The target is a eukaryotic thioredoxin domain-containing protein: MPIITDYKLPSSVDALDLTAESNSPFFISFHASRDPNTGEPWCPDVRAALPPLKAAFSADAGPRVAFIEVGHRPEWRDTTNVYRTKWNVRNLPTLARYERVDGKVKEVGRLVEGEILDSKRLKEFINGSSASL

The starting binder is a nanobody of 119 residues: QVKLQESGGGLVQPGGSLRLSCASSVPLIGRYYMGWYRQAPGKQRELVAGIISIGYTFYADSVKGRFTISRDDAKNTVFLQMNSLTTEDTAVYYCNAEIWVRGDWDGYWGQGTQVTVSS

Folding the sequences together gives this model.
Amino acid sequence: MPIITDYKLPSSVDALDLTAESNSPFFISFHASRDPNTGEPWCPDVRAALPPLKAAFSADAGPRVAFIEVGHRPEWRDTTNVYRTKWNVRNLPTLARYERVDGKVKEVGRLVEGEILDSKRLKEFINGSSASL
Amino acid sequence: QVKLQESGGGLVQPGGSLRLSCASSVPLIGRYYMGWYRQAPGKQRELVAGIISIGYTFYADSVKGRFTISRDDAKNTVFLQMNSLTTEDTAVYYCNAEIWVRGDWDGYWGQGTQVTVSS
Repeated sequence: MPIITDYKLPSSVDALDLTAESNSPFFISFHASRDPNTGEPWCPDVRAALPPLKAAFSADAGPRVAFIEVGHRPEWRDTTNVYRTKWNVRNLPTLARYERVDGKVKEVGRLVEGEILDSKRLKEFINGSSASL
Repeated sequence: QVKLQESGGGLVQPGGSLRLSCASSVPLIGRYYMGWYRQAPGKQRELVAGIISIGYTFYADSVKGRFTISRDDAKNTVFLQMNSLTTEDTAVYYCNAEIWVRGDWDGYWGQGTQVTVSS
């Protein structure tokens, strides 16, 4: 299943499990948490991004992505939120790409907010070039 | 205080069409979202369609190809054109707006308009 909704995010990038070749590249998409009254993320930019994200990661043989909920509005507004402080998430949504580079796991790029809605940019980010141009 | 007024609901036969409108009491300037949710009796409210201020639109899978969201910027109004209706589209349809104010989203809901698809 290329979209992982119950992924347990480790404490640091180095702890991401990319030891198997099939686990790289790995993506994390950081989202506003779902509102229990509607079942949708509270942030409308995340709501807009879900359909293209789900479509882009639909291929069984394609790369894997973890969808991570970063909190409801009060938790997100808190500047000590671990996703802000430990994962450098400043915008919702944020789609980050991770690879094993020279034996180390690194974030190699990210798309934020409306950049995810640009289908050419999204396709190239997921399937094409890496930051190691 | 943003107020949202839905209109255009009613009774329609399967295969028919309806056009819903949602008018905002204030100009929608800057960064915003407008969208439609629906709730059938005994079911959870679900997203139907949305449009963000840059013009990007998105849809629930169940309505894709049949429903079209659009807007009239001069009237601060968002429309939902609903074609090829089935009985499963029967629900109260709610307009939702999110407006970006001072670095945060403020959300608003209309009172809803009933759509009934019945043969």

The site on the target combines helical residues (Pro44, Asp45, Arg47, Ala48, Pro52, Arg73, Arg77 and Leu117) with loop residues (Pro36 to Glu40, Trp42, Cys43 and Glu113). The nanobody meets it with all three complementarity-determining regions (CDRs) and part of its framework. Numbering is sequential along each chain and follows no antibody scheme.

All structures here are computed, and the effect of each replacement is inferred from the modelled interface, not measured. Each candidate is made from the best design so far, called the baseline, and compared with it.

## Candidate 1: R31Q

Judged against the starting baseline, R31Q confers greatly diminished predicted binding. Binder Arg31, in CDR1, forms salt bridges with target Asp45 and Glu113. Glutamine can donate hydrogen bonds but has no charge to offer these carboxylates. The variant cannot be placed reliably on the target, which suggests that the charge pairing helps anchor the binder.

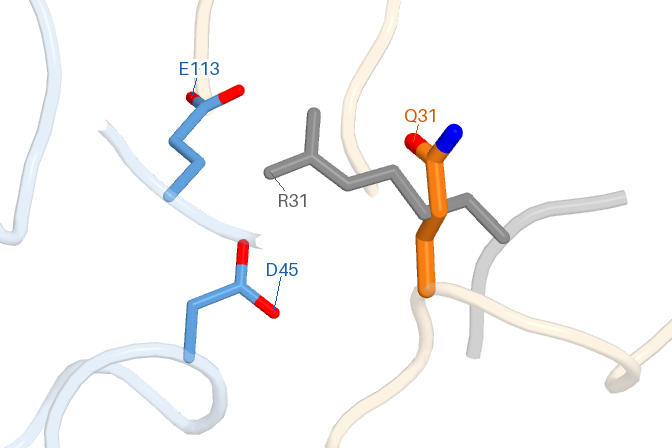
R31Q near target Asp45 and Glu113, with the old side chain in gray, the new one in orange and target residues in blue. Here and below, any dashes link polar atoms that lie close in one sampled model; the text goes by what most predictions agree on, which may be fewer bonds.

## Candidate 2: N96D

If N96D is made, the binder is expected to bind much worse. Binder Asn96, at the base of CDR3, hydrogen-bonds to target Arg47. Aspartate might seem a natural partner for arginine, yet no dependable complex emerges. The contacts do not explain this, though an added charge close to binder Glu98 may be hard to accommodate.

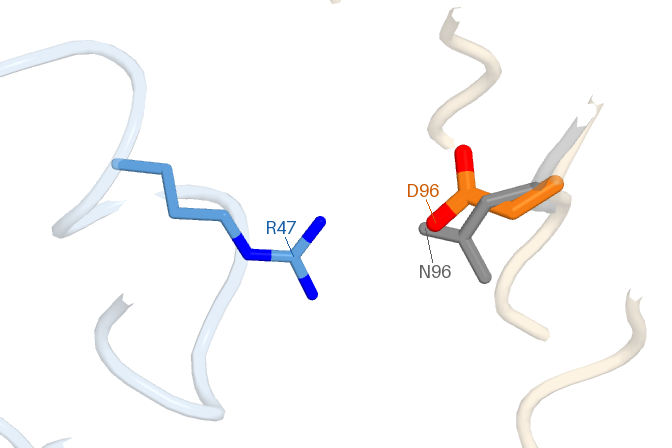
N96D, laid onto the baseline pose, beside target Arg47.

## Candidate 3: F58W

With F58W, the predicted association with the target deteriorates sharply. Binder Phe58, in CDR2, rests against target Arg47 and Ala48. Tryptophan keeps the aromatic character, but its larger ring system may not fit against this helix, and the binder's position becomes uncertain.

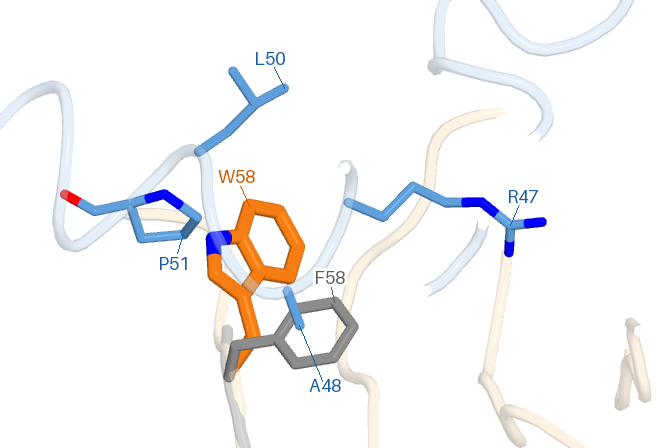
F58W, laid onto the baseline pose, with target Arg47, Ala48, Leu50 and Pro51.

## Candidate 4: E98K

What E98K produces in the model is far weaker binding. Binder Glu98, in CDR3, lies against target Pro44 and forms salt bridges with Arg47 and Arg73. Lysine brings a positive charge to these arginines, presumably turning attraction into repulsion, and no convincing binding mode remains.

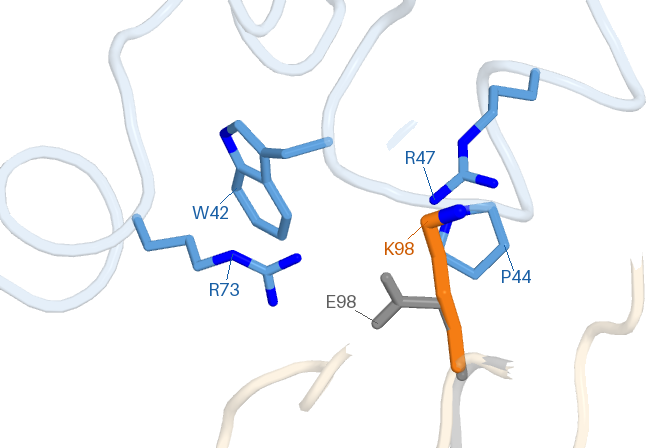
E98K, laid onto the baseline pose, among target Trp42, Pro44, Arg47 and Arg73.

## Candidate 5: Y56F

The Y56F variant's predicted affinity rises above the baseline. Binder Tyr56, in CDR2, contacts target Ala48 and Leu117. Phenylalanine keeps these contacts and adds Pro52, while binder Ile52 now reaches Ala48. Without the hydroxyl, the ring may settle more closely into this nonpolar patch, at least with its present neighbors. Y56F is carried forward.

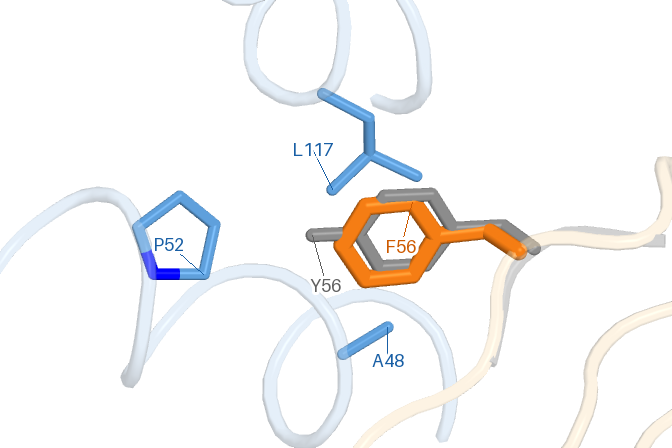
Y56F beside target Ala48, Pro52 and Leu117.

## Candidate 6: W100R

Against the baseline, W100R is predicted to leave the nanobody a better binder. Binder Trp100, in CDR3, has no consistent contact with the target, whereas arginine forms a salt bridge with target Glu113. Recruiting this idle position to the acidic patch probably accounts for the gain, which comes even though binder Asn96 loses its hydrogen bond to target Arg47. The baseline now carries Y56F and W100R.

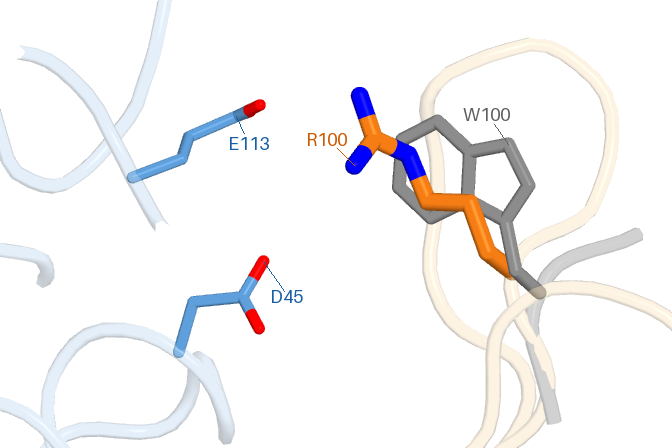
W100R near target Asp45 and Glu113.

## Candidate 7: F58Y

Judged against the baseline, F58Y confers diminished predicted binding. Tyrosine touches target Arg47 and Ala48 just as phenylalanine does, but elsewhere binder Asp104 loses a salt bridge that it makes with target Arg73 in the baseline. The local contacts give no clear cause. Like the tryptophan result, this suggests little room for additions to the ring, so Phe58 stays.

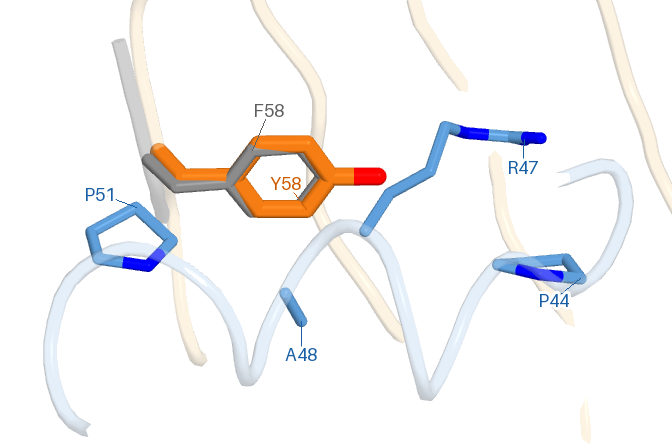
F58Y with target Pro44, Arg47, Ala48 and Pro51.

## Candidate 8: R31I, F56Y, F58H and E98I

If R31I, F56Y, F58H and E98I are made together, the binder is expected to bind far worse. The isoleucines remove the charges that pair with target Asp45 and Glu113 on one side and Arg47 and Arg73 on the other. Both CDR2 rings also become more polar. The model finds no trustworthy arrangement, and the loss cannot be assigned to any one replacement.

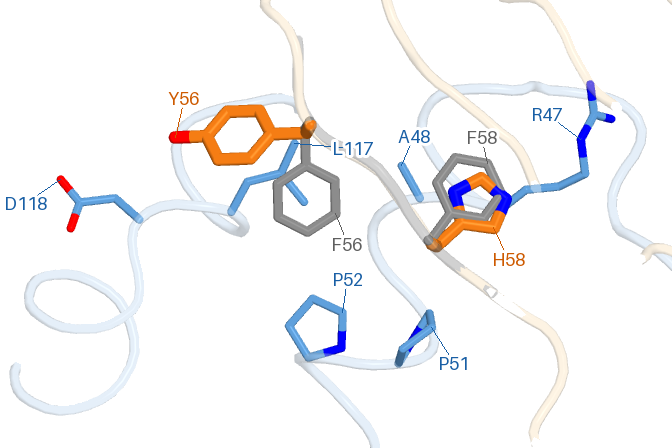
F58H and F56Y, laid onto the baseline pose, near target Arg47, Ala48, Pro52 and Leu117.

## Candidate 9: E98Y

With E98Y, the modelled association deteriorates severely. Tyrosine could in principle cover target Pro44 or stack against an arginine, but it is bulky and cannot reproduce the salt bridges of binder Glu98 to target Arg47 and Arg73. No well-defined complex results, so avoiding a positive charge here appears not to be enough.

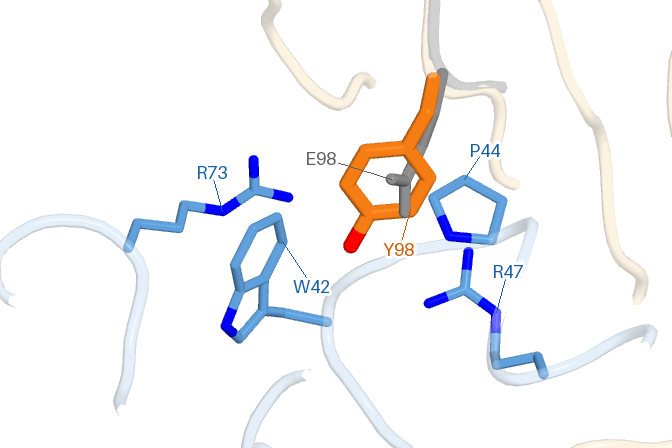
E98Y, laid onto the baseline pose, among target Trp42, Pro44, Arg47 and Arg73.

## Candidate 10: M34R, I52L, F56Y and G107E

What M34R, I52L, F56Y and G107E together produce is tighter predicted binding. In CDR3, binder Gly107 has no lasting target contact, while glutamate forms a salt bridge with target Arg73. In CDR2, Leu52 keeps isoleucine's contact with target Ala48 and adds Pro44, and the restored Tyr56 keeps Ala48 and Leu117 but gives up Pro52. Position 34, in CDR1, does not engage the target with either side chain. In the framework, binder Gln44 gains a contact with target Thr38 as Trp109 loses its own.

The new salt bridge and the broader leucine packing are plausible contributors, but neither is tested alone. All four replacements join W100R in the baseline.

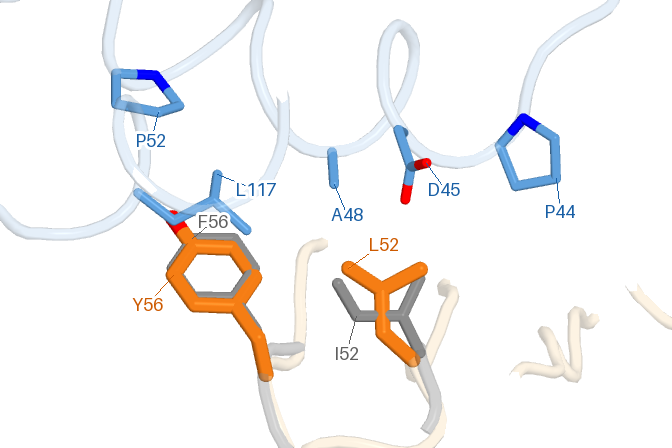
F56Y and I52L with target Pro44, Asp45, Ala48, Pro52 and Leu117.

## Candidate 11: I54T

The I54T variant's predicted affinity stays about level with the baseline. Binder Ile54, in CDR2, only grazes target Leu117, and the smaller, more polar threonine makes no persistent contact. Binder Leu52 also slips away from target Pro44, at little apparent cost. Position 54 seems peripheral, and with nothing gained, isoleucine stays.

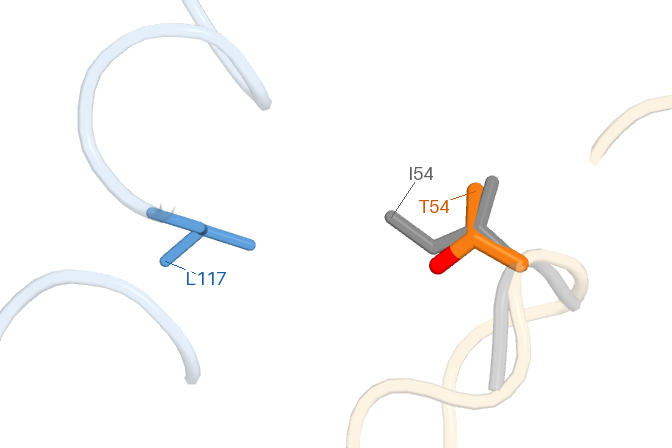
I54T beside target Leu117.

## Candidate 12: Y33S, F58L, R100S and D104S

Against the baseline, the combination of Y33S, F58L, R100S and D104S is predicted to leave a much poorer binder. Replacing the rings of binder Tyr33, in CDR1, and Phe58 removes their packing against target Arg47, although Ser33 still touches Pro44 and Leu58 still touches Ala48. Ser100 loses the salt bridge to target Glu113. Ser104, in CDR3, touches target Arg77 but lacks aspartate's salt bridges to Arg73 and Arg77.

Binder Gln44 and Leu47 also lose their packing against the target loop at Asn37, Thr38 and Glu40. The interface thins throughout, and no single replacement can be blamed.

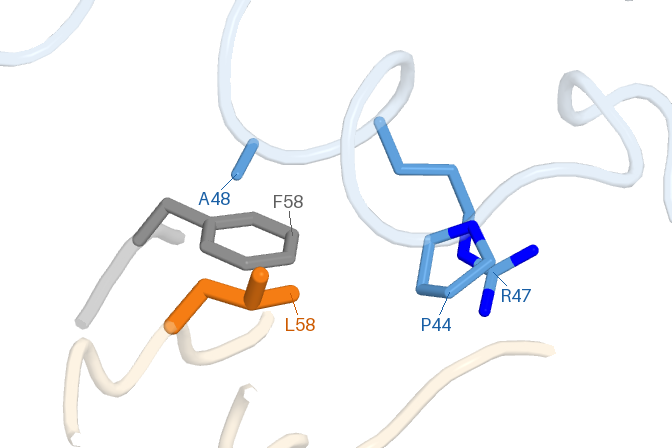
F58L with target Pro44, Arg47 and Ala48.

## Candidate 13: E98I

Judged against the baseline, E98I alone confers greatly diminished predicted binding. Isoleucine preserves the contact of binder Glu98 with target Pro44 but loses the salt bridge to Arg47, and binder Tyr33 loses its contact with that arginine too. Since packing on Pro44 survives, the carboxylate is probably what matters, in agreement with the lysine and tyrosine results.

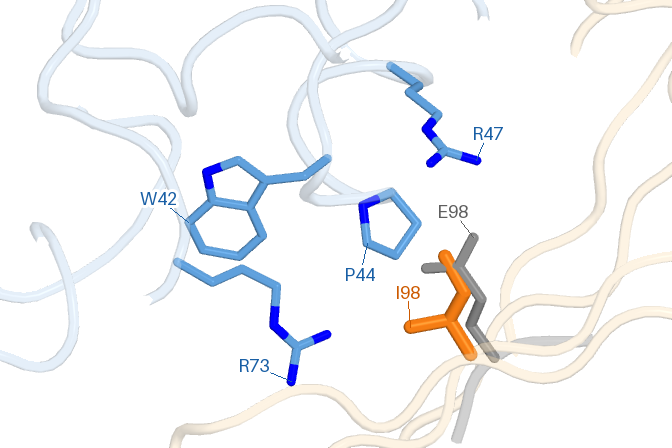
E98I among target Trp42, Pro44, Arg47 and Arg73.

## Candidate 14: Y56F

If Y56F is made in the present baseline, the binder is expected to bind about equally well. Both rings contact target Ala48 and Leu117, and this time phenylalanine does not pick up Pro52. Its earlier advantage therefore seems to depend on context, perhaps on the residue at binder position 52. Tyr56 is retained.

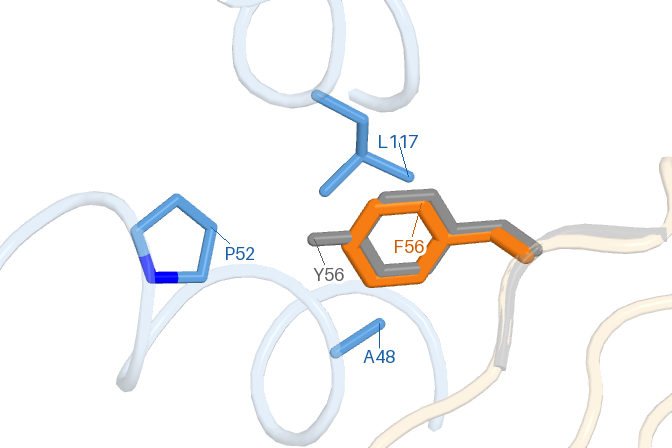
Y56F near target Ala48, Pro52 and Leu117.

## Candidate 15: L52M

With L52M, the modelled association deteriorates. Methionine keeps the contacts of binder Leu52 with target Pro44 and Ala48 and extends to Asp45. A wider reach need not mean a better fit: the longer, more flexible chain may cost more to hold still, and it offers no charge to complement the aspartate. Leucine stays.

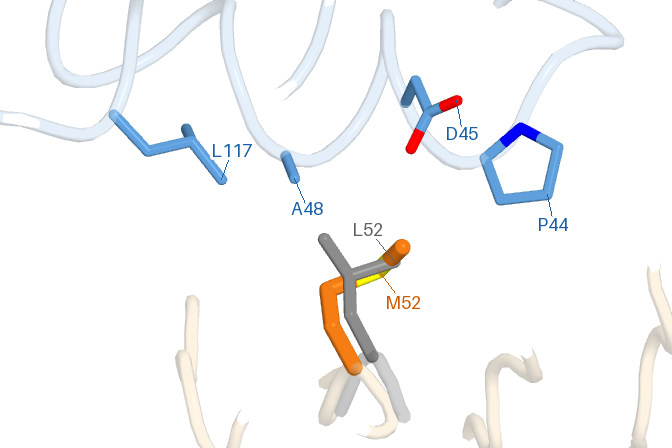
L52M with target Pro44, Asp45, Ala48 and Leu117.

## Candidate 16: Y56R

What Y56R produces is weaker predicted binding. Arginine still touches target Leu117 and adds a hydrogen bond to its backbone, but it loses the contact that binder Tyr56 makes with Ala48. The hydrogen bond apparently does not make up for an aromatic ring spanning this nonpolar patch, and the baseline is unchanged.

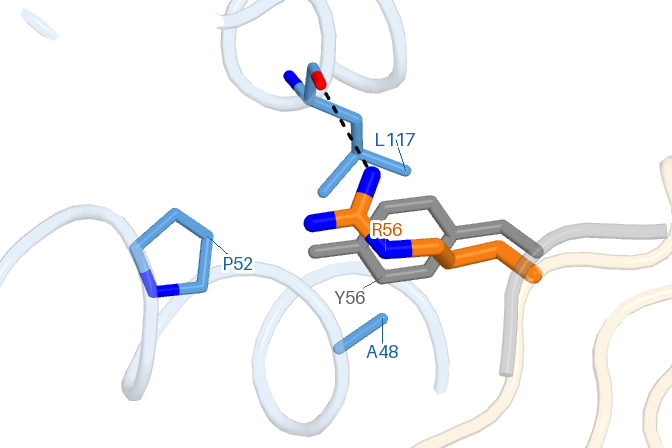
Y56R near target Ala48, Pro52 and Leu117.

## Candidate 17: L52Y

The L52Y variant's predicted affinity sinks far below the baseline. Binder Leu52 sits against target Pro44 and Ala48, where a large, rigid tyrosine ring may crowd the helix. The variant has no reliable placement. Taken with the methionine result, this points to a space suited to a compact, branched side chain.

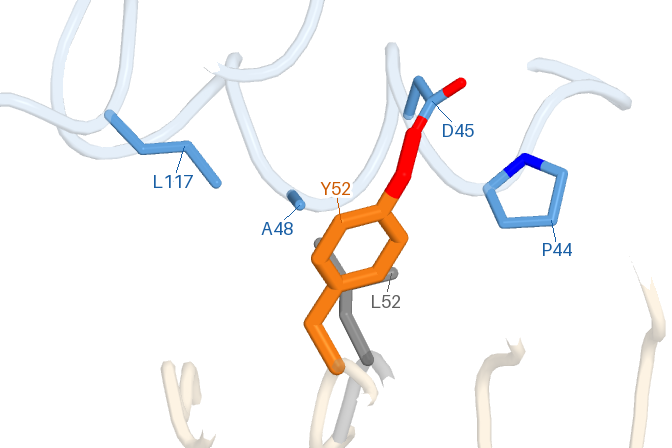
L52Y with target Pro44, Asp45, Ala48 and Leu117.

## Candidate 18: E98R, R100K, D104Y and E107K

Against the baseline, the combination of E98R, R100K, D104Y and E107K is predicted to leave a far poorer binder. It removes the CDR3 carboxylates that pair with target Arg47, Arg73 and Arg77, and makes positions 98 and 107 positive. R100K shortens the side chain facing target Glu113 but keeps its charge. No credible complex forms in the model. Repulsion from the target's arginines is a likely cause, although the replacements cannot be judged separately.

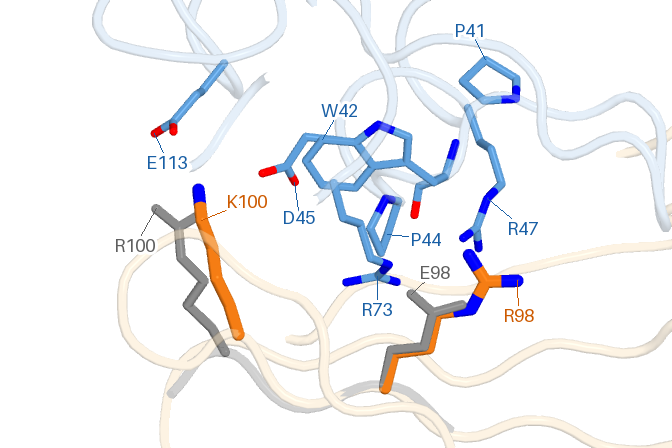
E98R and R100K, laid onto the baseline pose, near target Pro44, Asp45, Arg47, Arg73 and Glu113.

## The final design and what the target favors

The best design overall is candidate 10, which differs from the start by M34R, I52L, W100R and G107E. Its interface is modelled with confidence, and it is predicted to bind far better than the starting nanobody.

Its sequence is: QVKLQESGGGLVQPGGSLRLSCASSVPLIGRYYRGWYRQAPGKQRELVAGILSIGYTFYADSVKGRFTISRDDAKNTVFLQMNSLTTEDTAVYYCNAEIRVRGDWDEYWGQGTQVTVSS

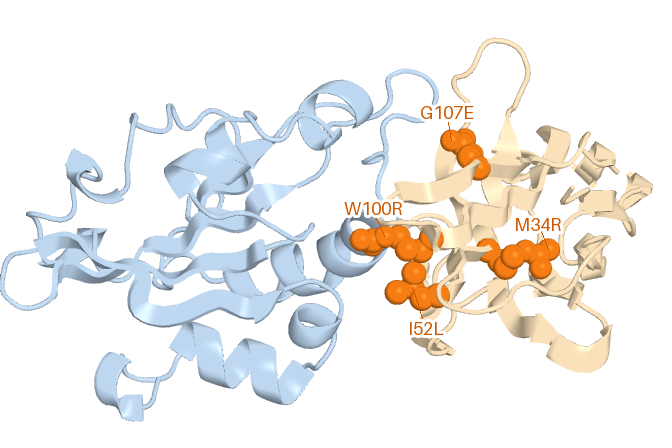
The final complex, with the target in pale blue, the binder in pale orange and the side chains that differ from the start as orange spheres.

The predictions favor a binder that matches the target's two oppositely charged patches. The acidic patch calls for positive side chains: binder Arg31 pairs with target Asp45 and Glu113, and Arg100 with Glu113. The basic patch calls for carboxylates: binder Glu98 pairs with target Arg47, Asp104 with Arg73 and Arg77, and Glu107 with Arg73. The evidence from single replacements is strongest for positions 31, 98 and 100, since 104 and 107 change only in combinations.

Along the target helices, the predictions favor closely fitted nonpolar side chains: leucine at binder position 52 against target Pro44 and Ala48, tyrosine or phenylalanine at 56 against Ala48 and Leu117, and phenylalanine at 58 against Arg47 and Ala48. Binder Tyr33 and Trp105 add packing on target Pro44, and framework residues Tyr37, Gln44 and Leu47 hold the target loop from Pro36 to Glu40, though none of these is varied alone. Position 54 tolerates threonine.

The predictions argue against neutralizing binder position 31, neutralizing or reversing the charge at 98, enlarging the ring at 58, lengthening the side chain at 52, and placing arginine at 56. They also disfavor aspartate at 96, so a complementary charge nearby is not sufficient in itself.